# Nanobody design against competence protein ComFB

Target, competence protein ComFB from Eubacteriales (possibly a single domain of it): MHLFNVMETLVMDVIDETVKQKKLCDCPRCRLDTAAIALNNLPPVYVVTAEGQSIKSNFSQYRIDAMRMVAKAVEVVKHQPHHKAGA

Starting nanobody, numbered sequentially along the chain: QVQLQESGGGLVQPGGSLRLSCAASGDVSDILFVGWYRQSPGKQRELVATILSSGRIDHVYSVKGRFTISRENAKNAWYLQMNSLKPEDTGVYYCHALMYSAQESWGQGTQVTVSS

Computed backbone of the complex, before any changes:
Amino acid sequence: MHLFNVMETLVMDVIDETVKQKKLCDCPRCRLDTAAIALNNLPPVYVVTAEGQSIKSNFSQYRIDAMRMVAKAVEVVKHQPHHKAGA
Amino acid sequence: QVQLQESGGGLVQPGGSLRLSCAASGDVSDILFVGWYRQSPGKQRELVATILSSGRIDHVYSVKGRFTISRENAKNAWYLQMNSLKPEDTGVYYCHALMYSAQESWGQGTQVTVSS
């Protein structure tokens, strides 16, 4: 039995997809900066389970909220690069 | 920028079917996901279904098993197949897109009326 924030999972999934689509740099700094900005602007959704918890009426909305905030975070990270040397 | 245009709404009897279409133009490669929303008179707009650029599909519980969202990449088009329609499904249906650039676009809406 585990306590975790569903938004962390959703945000990291969206960031992985964004990198695969080449809309965000695939480096640890850009990934984590994006995650931090997105998560700091999302209400957490804590659940208790080993397998995850079905939040049937709000699950799609949580994913949409995460996608919206990650998209905004990506725009911030793209305009404030931390690794322009060599990368 | 992405522009969206819905079509396929109309009047249908309970138990009937409709297929809504959403055509996208502009920078369609920037689309992260497309969703269908609906708004009944006097109510707030509510999510119905989404499809991500990856192909992942989610439906809200109230329409699960009756509505199917799909995508036709060659036409930059998305569809909402609505089966077993009920009077409670009546409303204006909107196509919505979120872009990787964080911009959002909405269509003008198409009326769906389910009435005997």

All structures were computed, and every effect came from comparing predicted interfaces, not from measurement.

## 1. Y100D

Tyr100, in the nanobody's CDR3, lay against target Thr18, Gln21 and Lys23. With Y100D in place, predicted binding was weaker than for the working design, at this point the starting sequence. The variant could not be placed on the target with confidence. A short, charged aspartate probably could not replace the broad surface of the ring, even with a target lysine nearby.

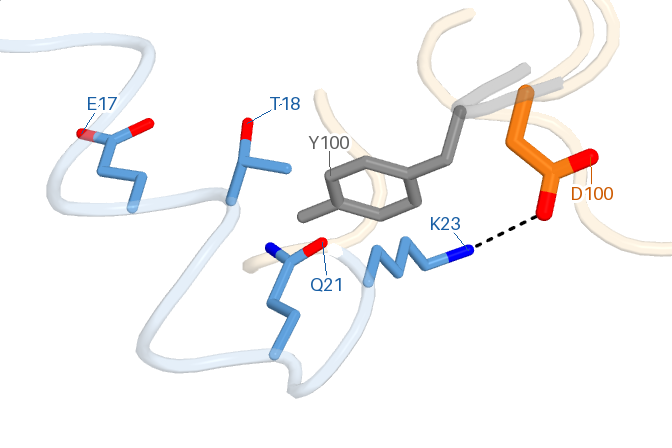
Y100D, with the old side chain in gray, the new one in orange, and target Glu17, Thr18, Gln21 and Lys23 in blue. Here and below, any dashes link polar atoms that lie close in one sampled model; the text goes by what most predictions agree on, which may be fewer bonds.

## 2. R56I

Arg56, in CDR2, rested against target Arg63, bringing like charges close together. For the R56I variant, predicted affinity stayed level with the working design, which was retained. Ile56 made no steady contact with the target. Relief of the repulsion may have offset the lost packing, or the position may simply have contributed little.

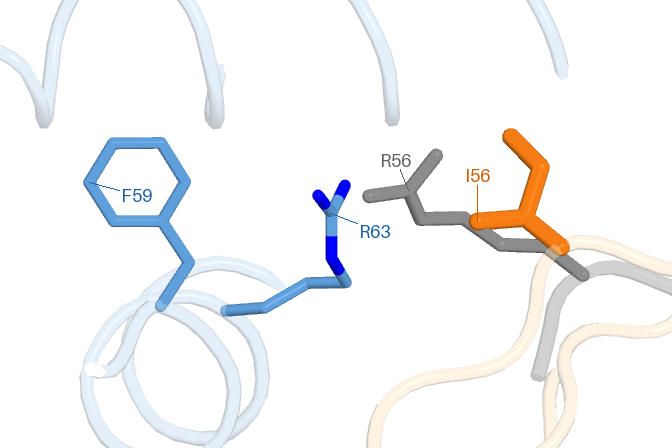
R56I beside target Phe59 and Arg63.

## 3. F33E

Phe33, in CDR1, covered target Ile64 and Met67. The F33E variant, set against the working design, was a far weaker binder in the prediction and was dropped. No reliable binding pose emerged. The likely cause was the carboxylate, which would have to shed water against two hydrophobic side chains that offer nothing to pair with its charge.

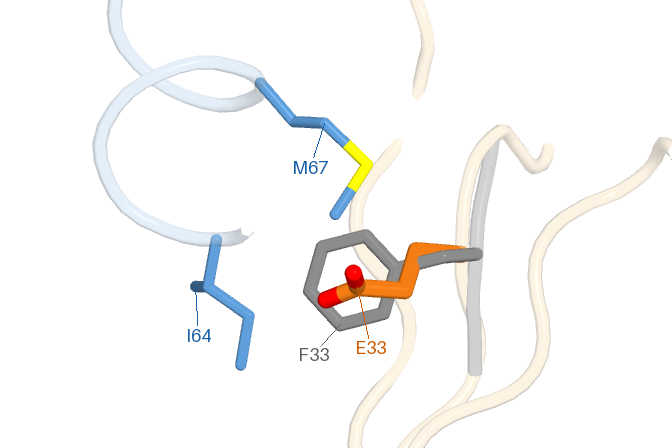
F33E, laid onto the earlier design's pose, with target Ile64 and Met67.

## 4. L52W

Leu52, in CDR2, sat against target Arg63 and Met67. Taken alone, L52W was expected to make the nanobody bind far less tightly than the working design, and it was discarded. The variant's position on the target was uncertain. Tryptophan is much larger and more rigid than leucine, and its indole ring may have been too bulky for the space.

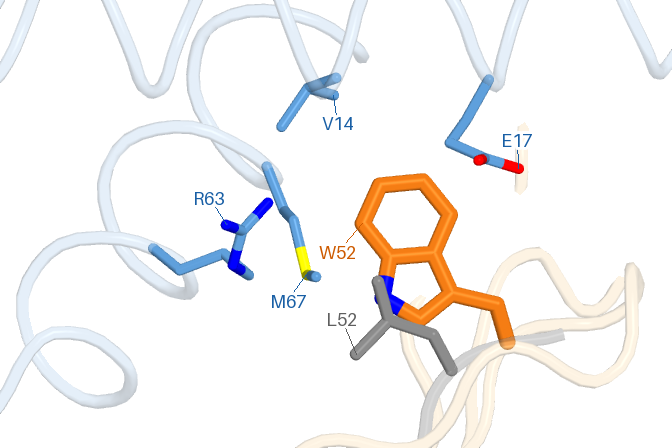
L52W among target Val14, Glu17, Arg63 and Met67.

## 5. L52I + Y100Q

This candidate changed both Leu52, which contacted target Arg63 and Met67, and Tyr100, which contacted target Thr18, Gln21 and Lys23. With L52I + Y100Q in place, modelled binding was much weaker than for the working design, so neither was kept. The model found no convincing arrangement of the complex. Losing the tyrosine ring was a plausible cause, given Y100D, but isoleucine's branch near the backbone could also have fitted poorly. The two effects could not be separated.

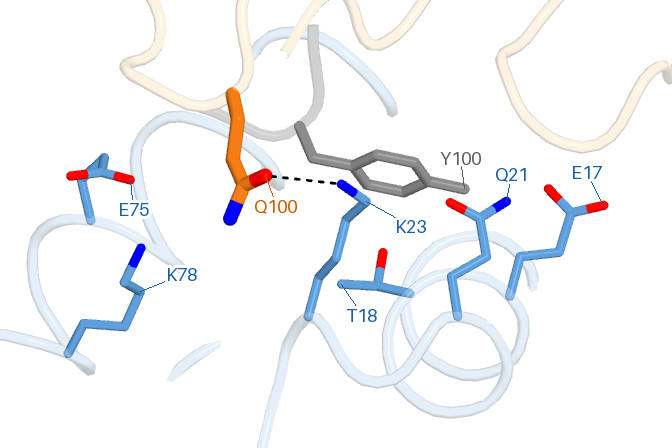
The Y100Q substitution with target residues including Thr18, Gln21 and Lys23.

## 6. L52N

Here Leu52 gave up its place against target Arg63 and Met67 to asparagine, a polar residue of similar size. For the L52N variant, computed affinity held level, and the working design stayed as it was. Asn52 formed a hydrogen bond to target Glu17 in place of the leucine's contacts. That bond may have made up for the lost packing, which suggested that the position did not need to be hydrophobic.

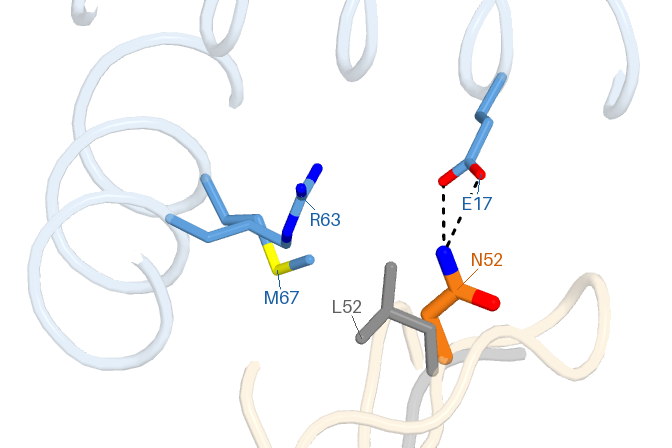
L52N with target Glu17, Arg63 and Met67.

## 7. S101A

Ser101, in CDR3, only grazed target Glu75. The S101A variant, set against the working design, was predicted to be a much weaker binder and was not taken further. It had no dependable pose, and so faint an original contact did not explain the loss. Because alanine is serine without its hydroxyl, that group may have helped to shape the loop between the nanobody's Tyr100 and Ala102.

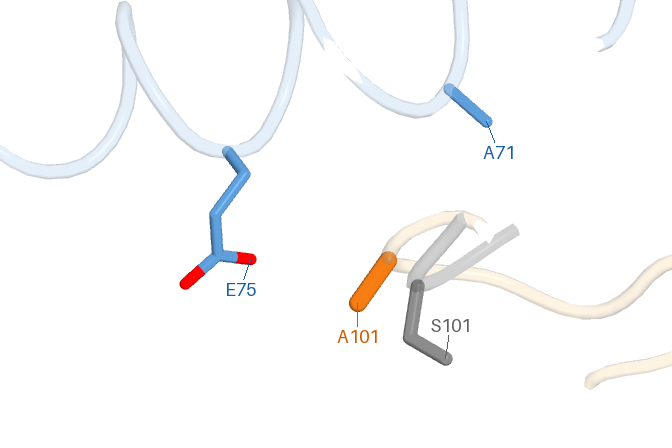
S101A near target Ala71 and Glu75.

## 8. S101L

The same serine, at the fringe of target Glu75, was replaced with leucine. On its own, S101L was expected to leave the nanobody binding far less tightly than the working design, and Ser101 stayed. Again the complex could not be modelled with confidence. A small and a large nonpolar residue had now fared alike, pointing to the missing hydroxyl more than to size, though the contacts did not show its role.

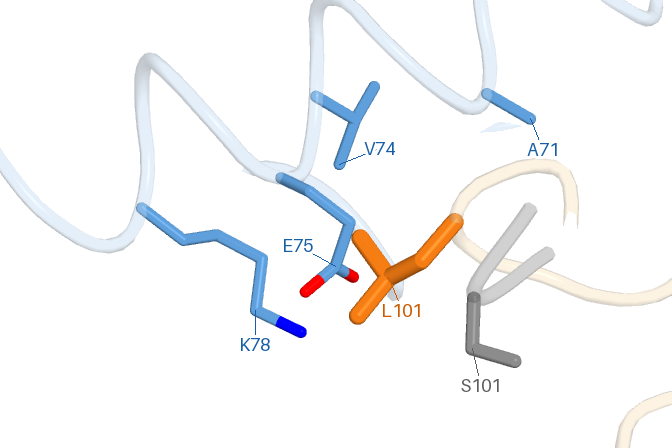
S101L, laid onto the earlier design's pose, with target Ala71, Val74, Glu75 and Lys78.

## 9. S29N

Ser29, in CDR1, made only glancing contact with target Lys23. With S29N in place, predicted binding was about the same as for the working design, and the substitution was not adopted. Asn29 brushed the lysine just as lightly. The position appeared to lie at the rim of the interface, where one small polar residue served as well as another.

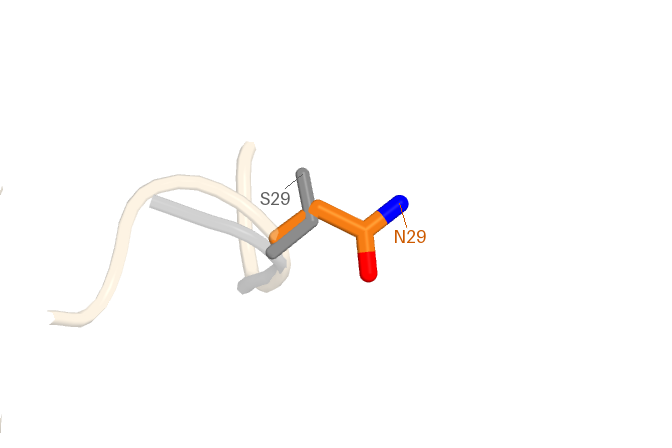
S29N, with no target residue close enough to be drawn.

## 10. R56A

This candidate cut Arg56, the like-charged neighbor of target Arg63, back to a methyl group. For the R56A variant, modelled affinity stayed level with the working design, which remained unchanged. Ala56, like isoleucine before it, had no lasting contact with the target. Together the two variants suggested that the arginine made little net contribution.

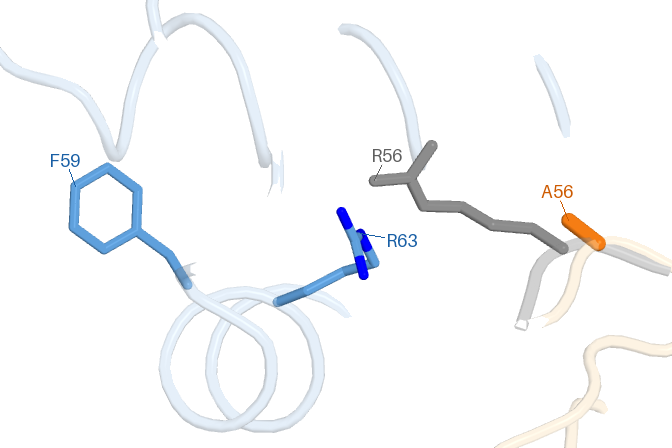
R56A beside target Phe59 and Arg63.

## 11. Y100I + E104I

Two CDR3 residues became isoleucine. Tyr100 had lain against target Thr18, Gln21 and Lys23, while Glu104 had leaned on target Arg68 and formed a salt bridge with it. The Y100I + E104I variant, set against the working design, was a far weaker binder in the model and was set aside. No trustworthy pose was found. Isoleucine supplies neither a flat ring nor a negative charge, so either loss, or both, could have been responsible.

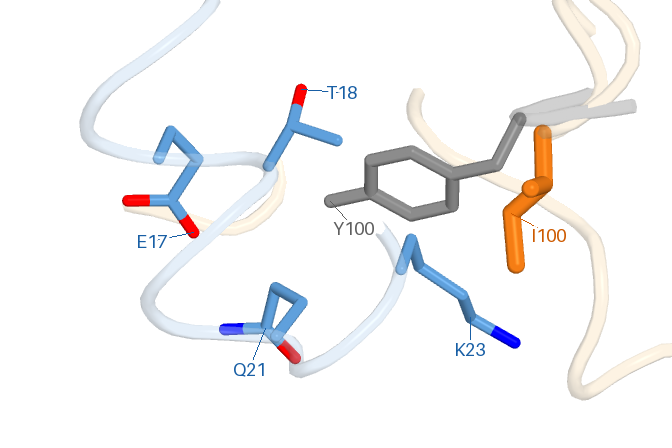
The Y100I substitution, laid onto the earlier design's pose, with target Glu17, Thr18, Gln21 and Lys23.

## 12. L32N

Leu32, in CDR1, pressed against target Met67. Taken alone, L32N was expected to make the nanobody bind less tightly than the working design, and it was not kept. The model could not settle on a placement for the variant. Asparagine is close to leucine in size, so the likelier problem was polarity: an amide is a poor partner for methionine's greasy side chain.

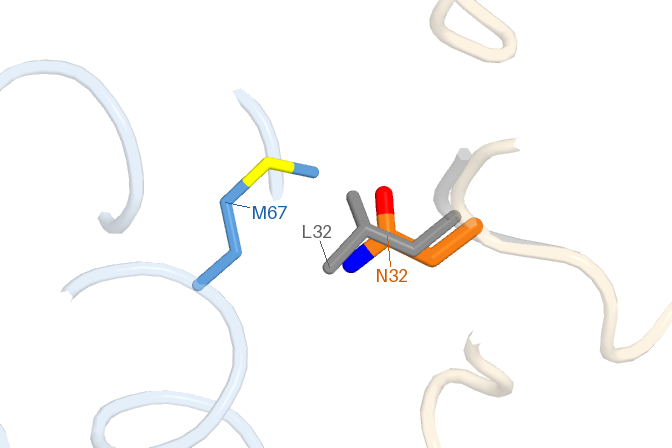
L32N next to target Met67.

## 13. L98V + S101G

In CDR3, Leu98 contacted target Met67 and Arg68, and Ser101 skimmed target Glu75. With L98V + S101G in place, computed binding was far weaker than for the working design, and both were dropped. The binding pose was again uncertain. Valine shortened a packing side chain, while glycine removed the hydroxyl and probably loosened the loop. The earlier results at position 101 made S101G a suspect, but the effect of L98V alone remained unknown.

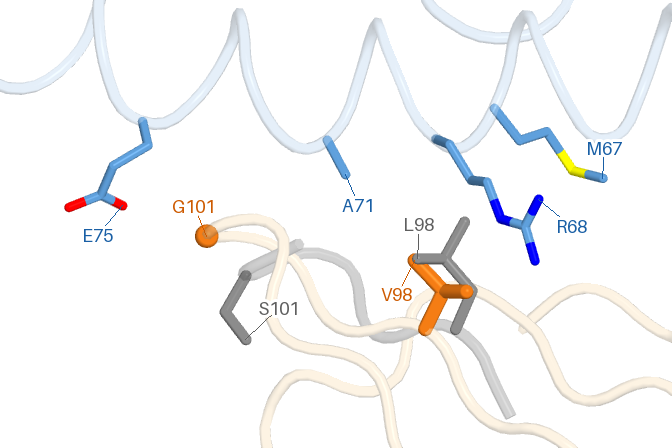
L98V + S101G with target Met67, Arg68, Ala71 and Glu75.

## 14. F33V

Phe33, the CDR1 ring over target Ile64 and Met67, was replaced with valine. For the F33V variant, predicted affinity rose sharply, and it became the new working design.

Val33 kept contact with both Ile64 and Met67, so the gain did not come from a new partner at this position. A compact hydrophobic side chain may have let the two surfaces seat together more comfortably than the ring did. Read alongside F33E, the result suggested that this patch needed nonpolar character without much bulk.

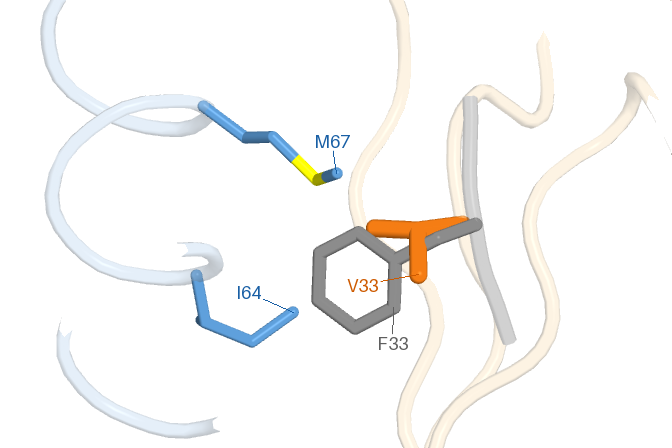
F33V against target Ile64 and Met67.

## 15. L52S + L98I

In the working design, now carrying Val33, Leu52 contacted target Met67, and Leu98 contacted target Met67 and Arg68. The L52S + L98I variant, set against that design, was a stronger binder in the prediction, and both substitutions were carried forward.

Ser52 only brushed Met67, Ile98 lay against Arg68 alone, and the nanobody's Arg56 gained packing against target Arg63. Both substituted positions had thus drawn back from Met67, which may have eased crowding around it. That reading fitted the tolerance of asparagine and the poor showing of tryptophan at position 52, but neither substitution was tested alone, so the credit belonged to the pair.

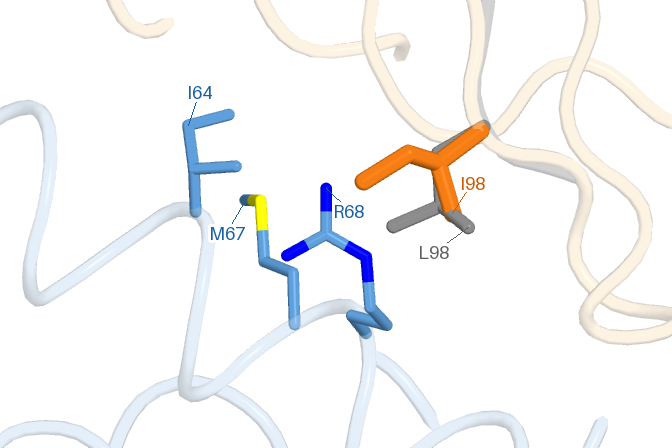
The L98I substitution with target Ile64, Met67 and Arg68.

## 16. L32M

Leu32, still resting on target Met67, was exchanged for methionine. Taken alone, L32M was expected to make the nanobody bind more tightly than the working design, and it was added to F33V + L52S + L98I. Met32 kept the same partner. Its longer, unbranched side chain may have molded itself better to the target methionine while preserving the hydrophobic character that L32N had removed.

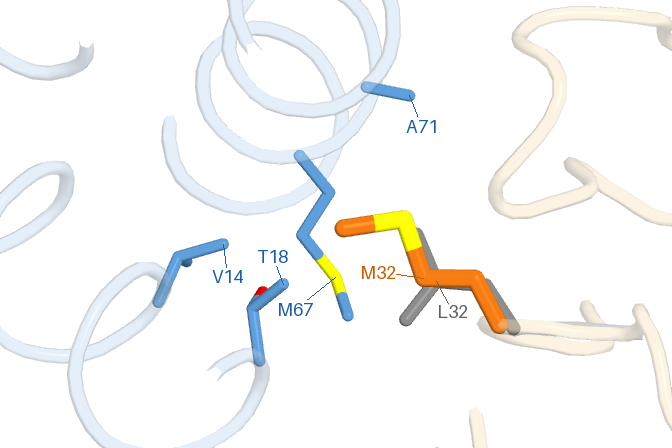
L32M among target Val14, Thr18, Met67 and Ala71.

## 17. T50S + H96S

Thr50, in CDR2, sat against target Ile64, and His96, in CDR3, just reached target Arg68. With T50S + H96S in place, modelled binding was about the same as for the working design, so neither was adopted. Ser50 kept only a faint contact with Ile64, and Ser96 had no consistent contact at all. The threonine methyl and the histidine ring probably added little, although opposing effects could have cancelled.

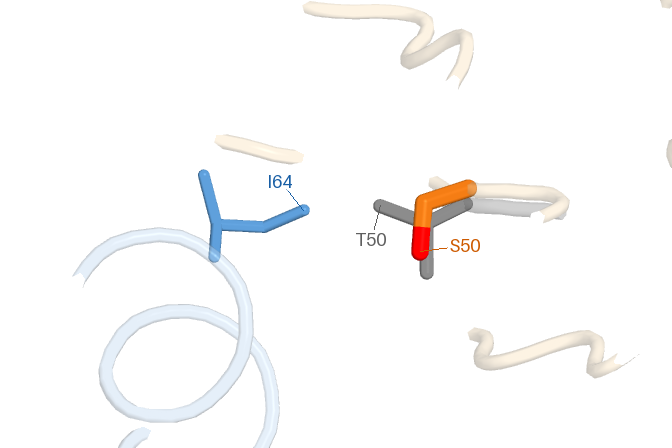
The T50S substitution beside target Ile64.

## 18. R56K

Arg56 lay against target Arg63 in the working design, and lysine preserved its positive charge. For the R56K variant, computed affinity stayed level, and the arginine was retained. Lys56 remained near the like charge of Arg63 but no longer packed against it, while the nanobody's Asp58 gained a hydrogen bond and packing with target Ser60. These shifts may have balanced out, in keeping with the indifference of position 56 to isoleucine and alanine.

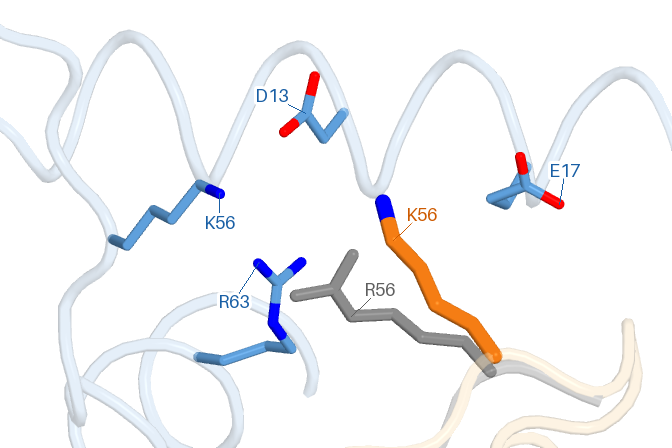
The nanobody's R56K substitution with the target's Asp13, Glu17, Lys56 and Arg63.

## 19. D58E

Asp58, in CDR2, had formed a salt bridge with target Arg63 in the starting design, but by now only grazed Arg63 and Ser60. The D58E variant, set against the working design, was predicted to be an equivalent binder and was not carried forward. Glu58 formed a hydrogen bond to target Ser60. Such a bond, if exposed to solvent, may have been worth little more than the bonds to water it replaced.

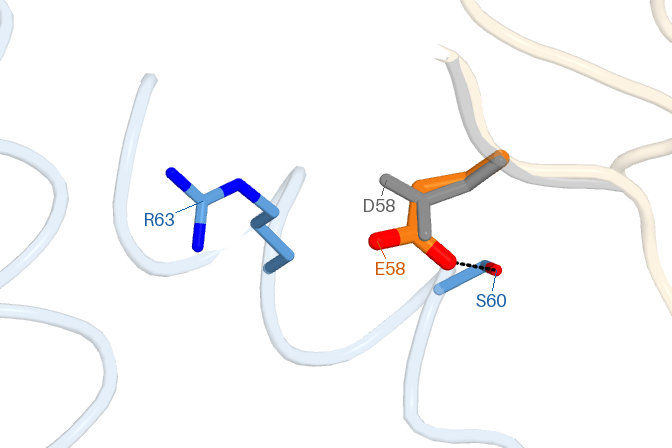
D58E with target Ser60 and Arg63.

## The final design

The best design overall was candidate 16, carrying L32M + F33V + L52S + L98I. It was predicted to bind far more strongly than the starting nanobody, and its interface was modelled with confidence.

Final sequence: QVQLQESGGGLVQPGGSLRLSCAASGDVSDIMVVGWYRQSPGKQRELVATISSSGRIDHVYSVKGRFTISRENAKNAWYLQMNSLKPEDTGVYYCHAIMYSAQESWGQGTQVTVSS

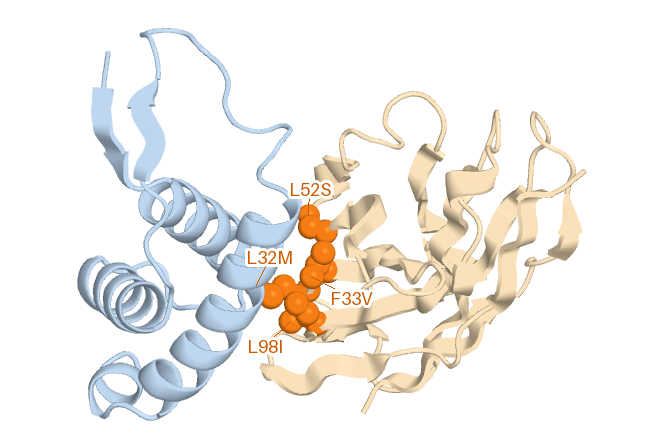
The whole final complex, with the target in pale blue, the nanobody in pale orange and the side chains that differ from the start as orange spheres.

## What the predictions favor

The predictions favored well-fitted hydrophobic side chains over the target's helical Ile64 and Met67: a compact valine at nanobody position 33 and a flexible methionine at 32. Serine at 52 and isoleucine at 98, the latter against target Arg68, were favored as a pair.

In CDR3, they favored keeping Tyr100 against target Thr18, Gln21 and Lys23, along with Ser101 despite its slight contact. Glu104 retained its salt bridge with target Arg68 and looked worth preserving, although it was never changed alone. Ala102 against target Ala71 and Lys72, framework Leu47 against target Ser60 and Gln61, and a hydrogen bond from Ser54 to target Glu17 also contributed contacts in the final model, but these positions were never varied.

Nanobody positions 29, 56 and 58, and 50 and 96 together, tolerated the substitutions tried, and neither removing the like charge at 56 nor adding a hydrogen bond at 58 raised predicted affinity. The changes the predictions argued against were a polar residue at 32, a negative charge at 33, a bulky ring at 52, and loss of either the tyrosine at 100 or the serine at 101.